Nanobody design against the CRP-like cAMP-binding protein

The target was the CRP-like cAMP-binding protein from Actinomycetes.

Target sequence: MADSADTADLLSHVDLFTGLSGRQLKRLADRSKEVRHDAGHEVTTEGALGLGFHLILDGEATVSQGGTTLRTLGPGDYFGEISMIDGRRRSATVTAETPLRAAYVSHATFEELLDQDPGFARGLLKVLCARLREAESRT

Starting nanobody, numbered sequentially like the target: QLQLVESGGGLVQAGGSLRLSCTASGSGALMGWFRQGPGKEREFVAVILVGFGITYYVDSVKGRFTISRDNAKNTLYLQMNSLKSEDTAVYYCAALDLRKDYQSYWGKGTRVTVSS

Structure prediction before any mutation:
């Protein structure tokens, strides 16, 4: 089982979580659950409903879409953060290539954290609002 | 491509109320209202994290403005009460689509003028 402090440090590099304090990152890490997936297992499937976030602690996985491998993930990498936030179907398949160990946060667990800690919600919203202002597309 | 159309702006006396609407052709993960006063930079007013229903407001409008969304109609609202002259601005509806590399979408704006 990964140390909660090590998990919190890894979480600090997740783009959407950069507005969280060290205390908030520890709370997120403490609420995560360690999950394991066998090699070959499709952890998420393109088009499926999936509302959970995975931070890889050990092992390797591939991201594919329409049968094409887009990238490889290893320890410290993550997936599922966007689906966890917006509640929409996954856009790609993630397959464990080796036995995979990850810290997992469900949509429901994340919702509870947002409800219980206004600072948590504020930190997340600061990042999202900054991204909204930085983007320059017009409708 | 997400399209946003604001309505409901106008001239109102200080202390009055207005309700802005933003009709959207779809939804973003984050939706909200920004405003730009004369000679000022565009500033944040209120946002809603659509998946969770969580809202956040700039301090100057807390208790006076309420953001809400009608999911069935894809319509975002801003109820503005107890309006002040410093609320005079063009109000913009905005949405952020996380799945398109954080693509932002903006309406053309609706003008709110608060007279004393």
């Amino acid at each position: 089982m990964a140390d909660s402090a090590d998990t919190a440090d890894l979480l600090s590099h997740v783009d959407l979580f950069t507005g969280l304090s060290g205390r908030q990152l520890k709370r997120l890490a403490d609420r995560s659950k360690e999950v394991r997936h066998d090699a070959g297992h499709e952890v998420t499937t393109e088009g499926a409903l999936g509302l959970g976030f995975h931070l890889i602690l050990d092992g390797e996985a591939t991201v594919s879409q329409g049968g094409t491998t887009l990238r490889t993930l290893g320890p410290g990498d993550y997936f599922g953060e966007i689906s966890m936030i917006d509640g929409r179907r996954r856009s790609a398949t993630v397959t464990a290539e080796t036995p995979l160990r990850a810290a997992y946060v469900s949509h429901a667990t994340f919702e509870e954290l947002l409800d219980q800690d206004p600072g948590f919600a504020r930190g997340l919203l600061k990042v999202l609002c900054a991204r909204l202002r930085e983007a320059e597309s017009r409708t | 491509q997400l399209q946003l159309v604001e309505s409901g702006g106008g001239l109102v006396q200080a202390g009055g109320s207005l309700r802005l609407s933003c009709t959207a052709s779809g939804s973003g993960a984050l939706m909200g209202w920004f405003r730009q006063g004369p000679g000022k930079e565009r500033e944040f007013v209120a946002v809603i994290l659509v998946g969770f229903g969580i809202t956040y407001y700039v301090d100057s409008v807390k208790g006076r403005f309420t953001i809400s969304r009608d999911n069935a109609k894809n319509t975002l609202y801003l109820q503005m009460n107890s309006l002040k002259s410093e609320d005079t601005a063009v109000y913009y509806c905005a949405a952020l689509d996380l799945r398109k590399d954080y693509q932002s979408y903006w309406g053309k704006g609706t003008r709110v003028t608060v007279s004393s």

Every structure and binding outcome described here was predicted by computation rather than measured.

The first trial made Phe52Tyr in the binder's CDR2 loop, where phenylalanine lay against target Ile85, His107, Phe110, Glu111 and Leu114. Here the replacement raised predicted binding, and the variant became the running best. Tyrosine kept those neighbours and both touched target Met84 and hydrogen-bonded to its backbone, while binder Ala29 met target Asp86. The hydroxyl probably added a polar anchor without disturbing the ring's fit.

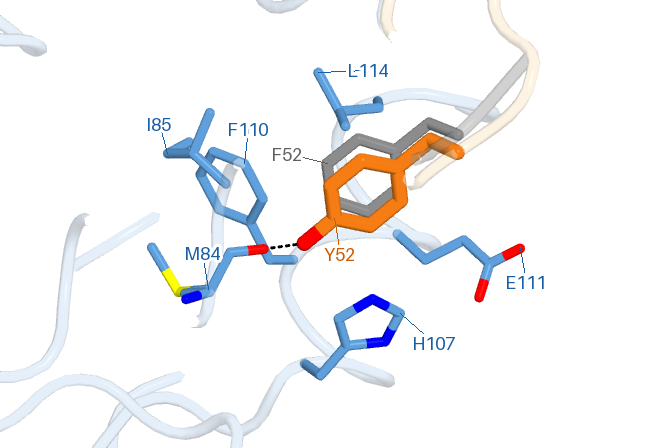
Phe52Tyr, with the old side chain gray, the new one orange, and target Met84, Ile85, His107, Phe110, Glu111 and Leu114 blue. The close-ups each come from a single predicted structure, whose polar contacts are dashed; the description keeps to bonds found in a majority of the models.

Arg99Tyr changed a CDR3 arginine that formed a salt bridge with target Asp86, touched Ile82 and Arg88, and hydrogen-bonded to Ser83 and the backbone of Arg88 and Arg89. It seemed to diminish predicted affinity greatly, so arginine stayed. Tyrosine reached only target Arg90, and binder Ala29, Leu30 and Tyr102 also lost contacts. A neutral ring presumably could not sustain the polar network, which apparently outweighed any repulsion from target Arg88.

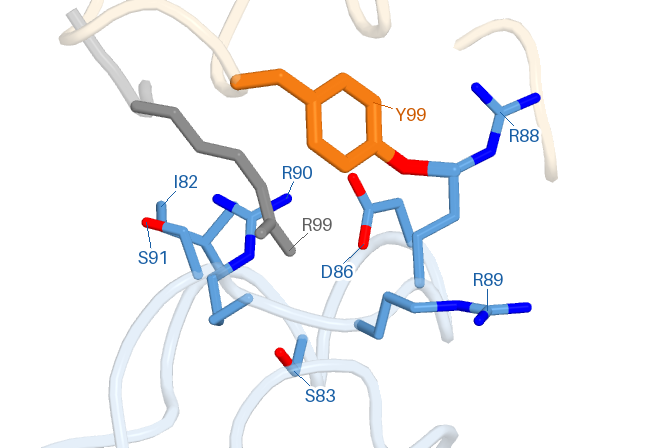
Arg99Tyr beside target Ile82, Ser83, Asp86, Arg88, Arg89 and Arg90.

Tyr52Met + Leu98Gly replaced the tyrosine bonded to target Met84 and a CDR3 leucine resting on target Ile82 and Ile85. Where the pair was made, computed affinity fell steeply, and both were discarded. The binder could not be placed reliably. Losing an aromatic anchor while loosening CDR3 might explain this, but the effects were not separated.

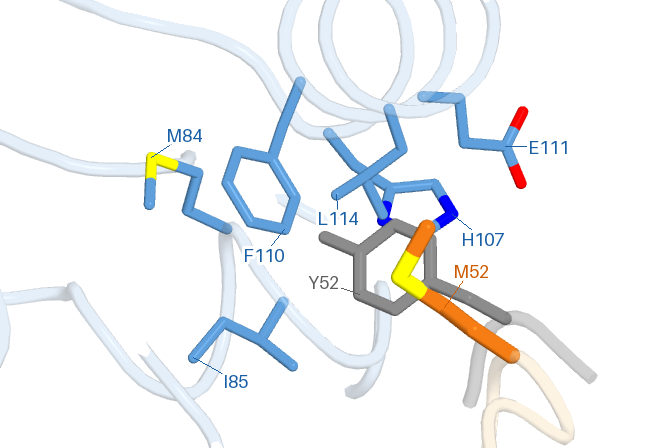
Tyr52Met among target Met84, Ile85, His107, Phe110 and Leu114.

Tyr52Phe + Arg99Asn altered the same tyrosine and the arginine paired with target Asp86. This variant was predicted to associate far less readily than the running best and was dropped. Phenylalanine kept most ring contacts but lost target Met84, and asparagine only grazed target Ile82 and Arg90, although binder Leu98 gained target Leu128. Besides the reversal of the first trial, asparagine was probably too short for arginine's partners and lacked its charge.

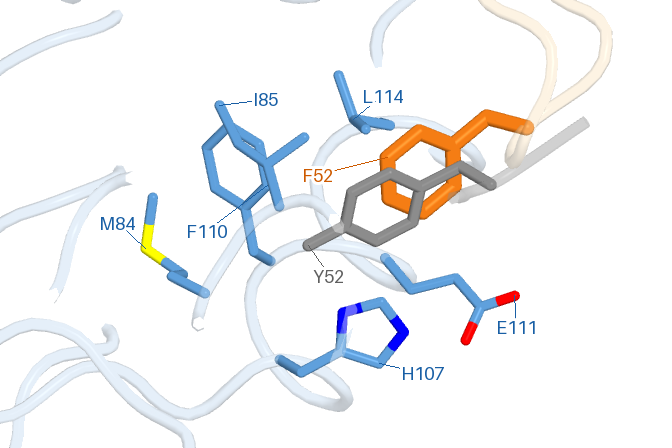
Tyr52Phe among target Met84, Ile85, His107, Phe110 and Leu114.

Leu49Lys + Asp97Asn changed a CDR2 leucine that brushed target Ile85, Leu114, Leu124, Leu125 and Leu128, and a CDR3 aspartate just reaching target Arg88. In predicted binding, the pair made the binder far inferior to the running best and was not kept. No dependable complex emerged. Putting a charge among hydrocarbon side chains and removing an acid near an arginine could each have contributed.

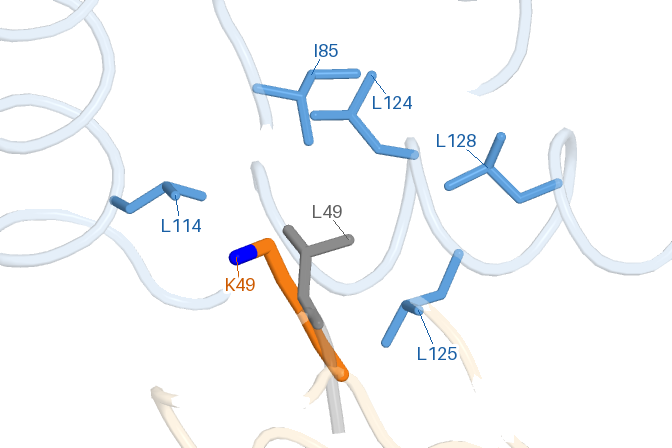
Leu49Lys facing target Ile85, Leu114, Leu124, Leu125 and Leu128.

Ala95Ser added a hydroxyl at the base of CDR3, where alanine lightly touched target Leu132. Here the replacement kept modelled binding about steady, and alanine was retained. Serine made the same marginal contact, suggesting that its hydroxyl found nothing useful on the target.

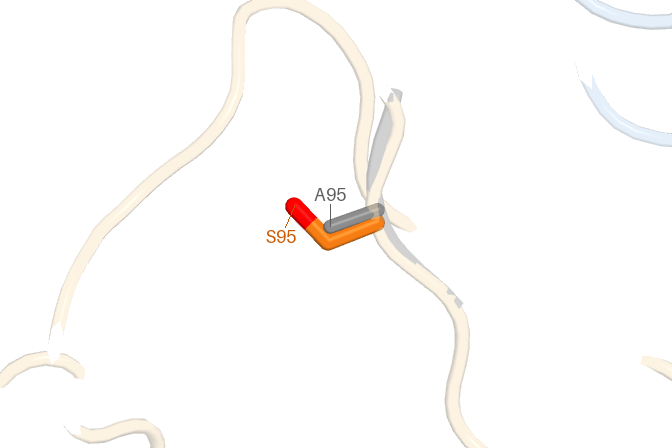
Ala95Ser, with no target residue near enough to draw.

Tyr102Leu replaced a CDR3 ring lying against target Leu16 and Arg131. It appeared to diminish computed affinity, so tyrosine remained. Leucine only skimmed target Arg131 and Ala135, probably because it lacked the reach and flat face that let tyrosine lie along an arginine.

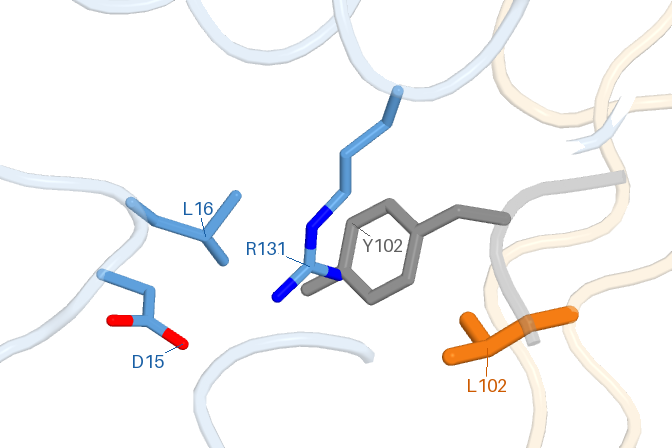
Tyr102Leu beside target Asp15, Leu16 and Arg131.

Ile54Pro + Gln103Thr changed a CDR2 isoleucine touching target Leu114 and a CDR3 glutamine with no consistent target partner. With both in place, predicted affinity climbed, and the variant became the running best. Proline contacted target Leu114 and Ala121, while threonine grazed Ala135. Binder Leu49 settled onto target Leu114, binder Asp97 formed a salt bridge with target Arg88, and binder Asp101 gained a backbone hydrogen bond with target Arg138. Proline may have stiffened CDR2 in a suitable shape, but neither replacement was tested alone.

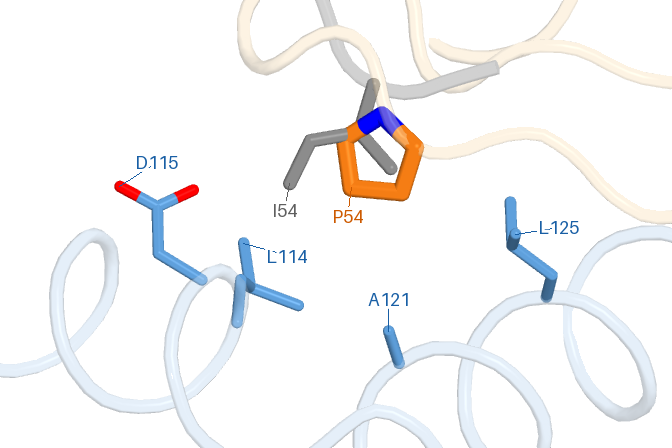
Ile54Pro beside target Leu114, Asp115, Ala121 and Leu125.

Asp101Lys reversed the charge of the CDR3 residue making that backbone bond with target Arg138. The variant was expected to associate about as readily as the running best and was not adopted. Lysine found no lasting contact, but binder Ser27 gained a backbone hydrogen bond with target Arg88, perhaps offsetting the loss.

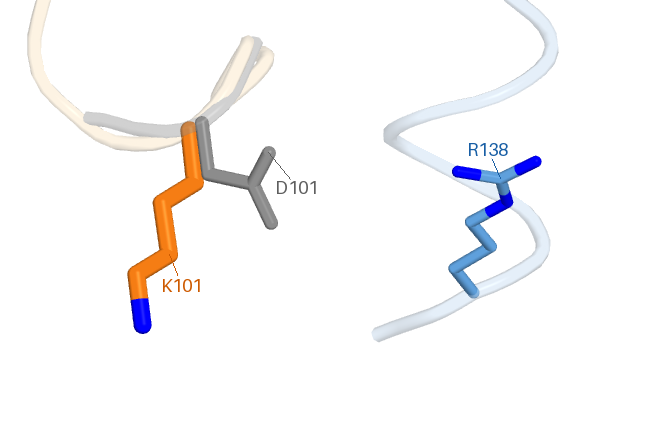
Asp101Lys beside target Arg138.

Ile48Val + Leu98Val shortened an isoleucine at the start of CDR2 that brushed target Leu125, and the leucine on target Ile82 and Ile85. In modelled binding, the pair left the binder inferior to the running best and was set aside. Binder Val48 had no stable target contact, and Val98 touched target Ile85 and Asp86 but not Ile82. Binder Asp101 and Tyr102 lost their hydrogen bonds with target Arg138, and Tyr102 also lost one with target Asp15. Either replacement could have shifted CDR3.

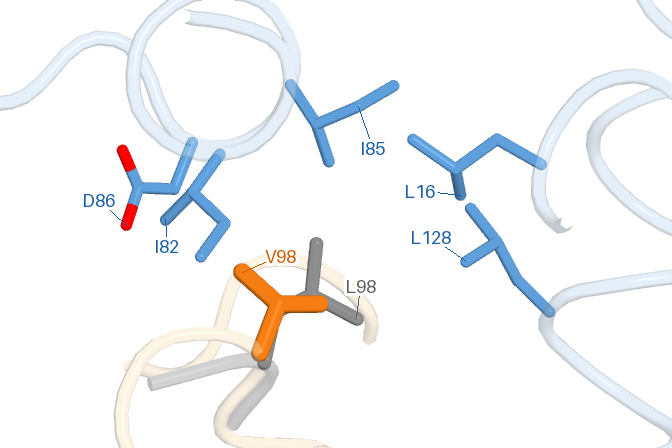
Leu98Val among target Leu16, Ile82, Ile85, Asp86 and Leu128.

Pro54Phe replaced the proline seated on target Leu114 and Ala121. Here the change lowered predicted binding sharply, and proline stayed. Phenylalanine merely brushed target Leu114 and Asp115, and binder Tyr102 lost its hydrogen bonds with target Asp15 and Arg138. Since both isoleucine and proline had been accommodated, the aromatic ring was probably too bulky.

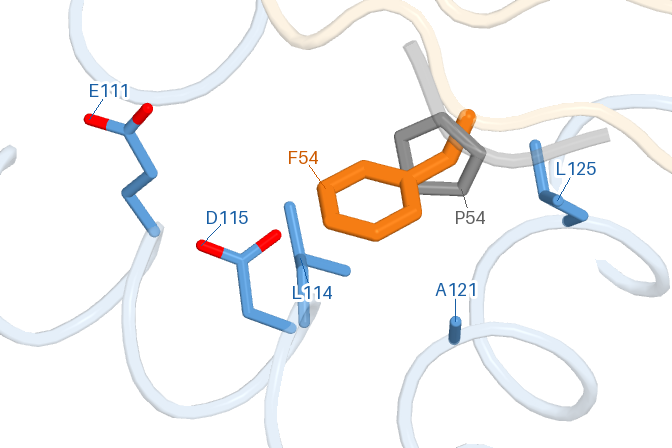
Pro54Phe beside target Glu111, Leu114, Asp115, Ala121 and Leu125.

Leu49Gln exchanged the leucine now resting on target Leu114 for an amide. It seemed to diminish modelled affinity severely and was rejected. The binding geometry was too uncertain to assign contacts. Together with the earlier lysine variant, this suggested that the target's leucine-rich surface tolerated polar groups poorly here.

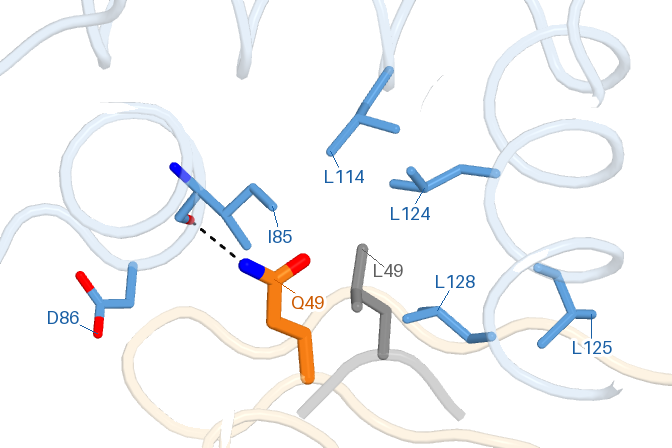
Leu49Gln facing target Ile85, Leu114, Leu124, Leu125 and Leu128.

Ser104Thr added a methyl group to a CDR3 serine that touched target Leu132 and Ala135 and hydrogen-bonded to the backbone of Glu136. Where it was made, predicted affinity dropped steeply, so serine was kept. No trustworthy arrangement of the complex was found. A branched side chain may not have fitted so close to the target helix.

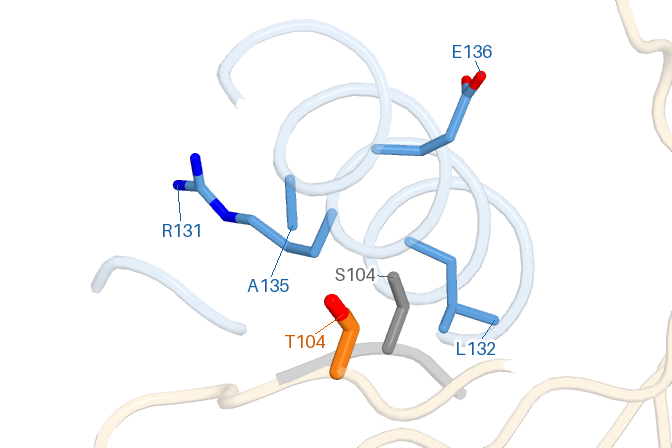
Ser104Thr beside target Arg131, Leu132, Ala135 and Glu136.

Ile48Val was then tried alone, at the isoleucine that only brushed target Leu125. The variant was predicted to associate far less readily than the running best, and isoleucine remained. Valine held no steady target contact, and binder Ala29, Asp97 and Tyr102 lost their links to target Asp86, Arg88 and Asp15, respectively. Isoleucine may have supported the loops from within the nanobody. The contacts did not explain why the loss had been milder alongside Leu98Val.

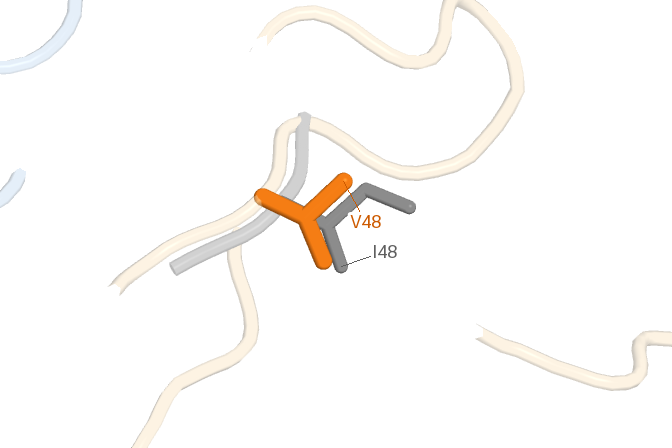
Ile48Val, with no target residue near enough to draw.

Gly51Leu added a side chain to a CDR2 position that had no consistent target contact. In predicted binding, it made the binder superior to the running best and was carried forward. Leucine lightly touched target Met84, Ile85, Asp86, Gly87 and His107, while binder Tyr52 regained close contact with target Met84. It may have filled space at the interface rim and steadied the neighbouring tyrosine.

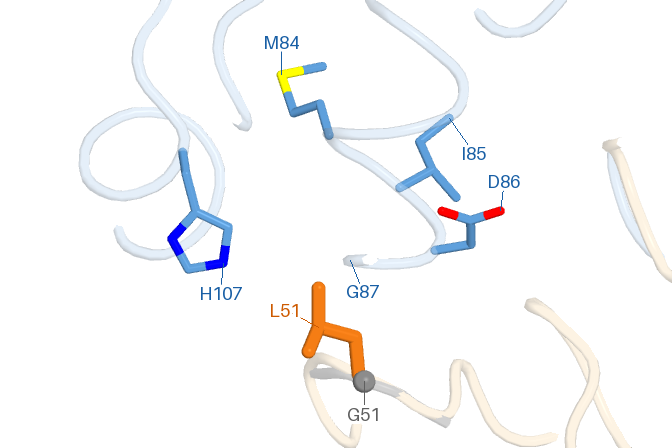
Gly51Leu beside target Met84, Ile85, Asp86, Gly87 and His107.

The best design overall carried Gly51Leu + Phe52Tyr + Ile54Pro + Gln103Thr. It was predicted to bind far better than the starting nanobody, and its interface was modelled with confidence.

Final sequence: QLQLVESGGGLVQAGGSLRLSCTASGSGALMGWFRQGPGKEREFVAVILVLYGPTYYVDSVKGRFTISRDNAKNTLYLQMNSLKSEDTAVYYCAALDLRKDYTSYWGKGTRVTVSS

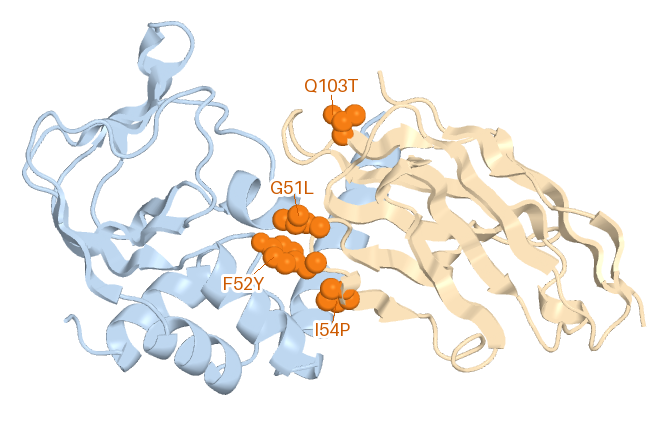
The whole final complex, with the target pale blue, the binder pale orange, and side chains that differ from the start as orange spheres.

The predictions favored a binder that covered the target's helices with hydrophobic groups and added well-placed polar anchors. In CDR2 this meant Tyr52, with its ring near target Phe110 and a hydrogen bond to the Met84 backbone, nonpolar Leu49 on target Leu114 and Leu125, leucine at 51, and a compact residue at 54, where proline was favored in combination with Thr103. In CDR3 it meant Arg99 opposite target Asp86, acidic Asp97 opposite target Arg88, aromatic Tyr102 along target Arg131, small Ser104 by the target Glu136 backbone, and Leu98 on target Ile82 and Ile85, although positions 97 and 98 were never varied alone. Binder Phe34, Ala94, Leu96 and Trp106 surrounded target Leu132 but went untested.

The predictions disfavored polar side chains at binder position 49, a bulky ring at 54, branching at 104, shortening Ile48, and giving up the charge of Arg99 or the ring of Tyr102. The replacements tried at binder positions 95 and 101 made little predicted difference.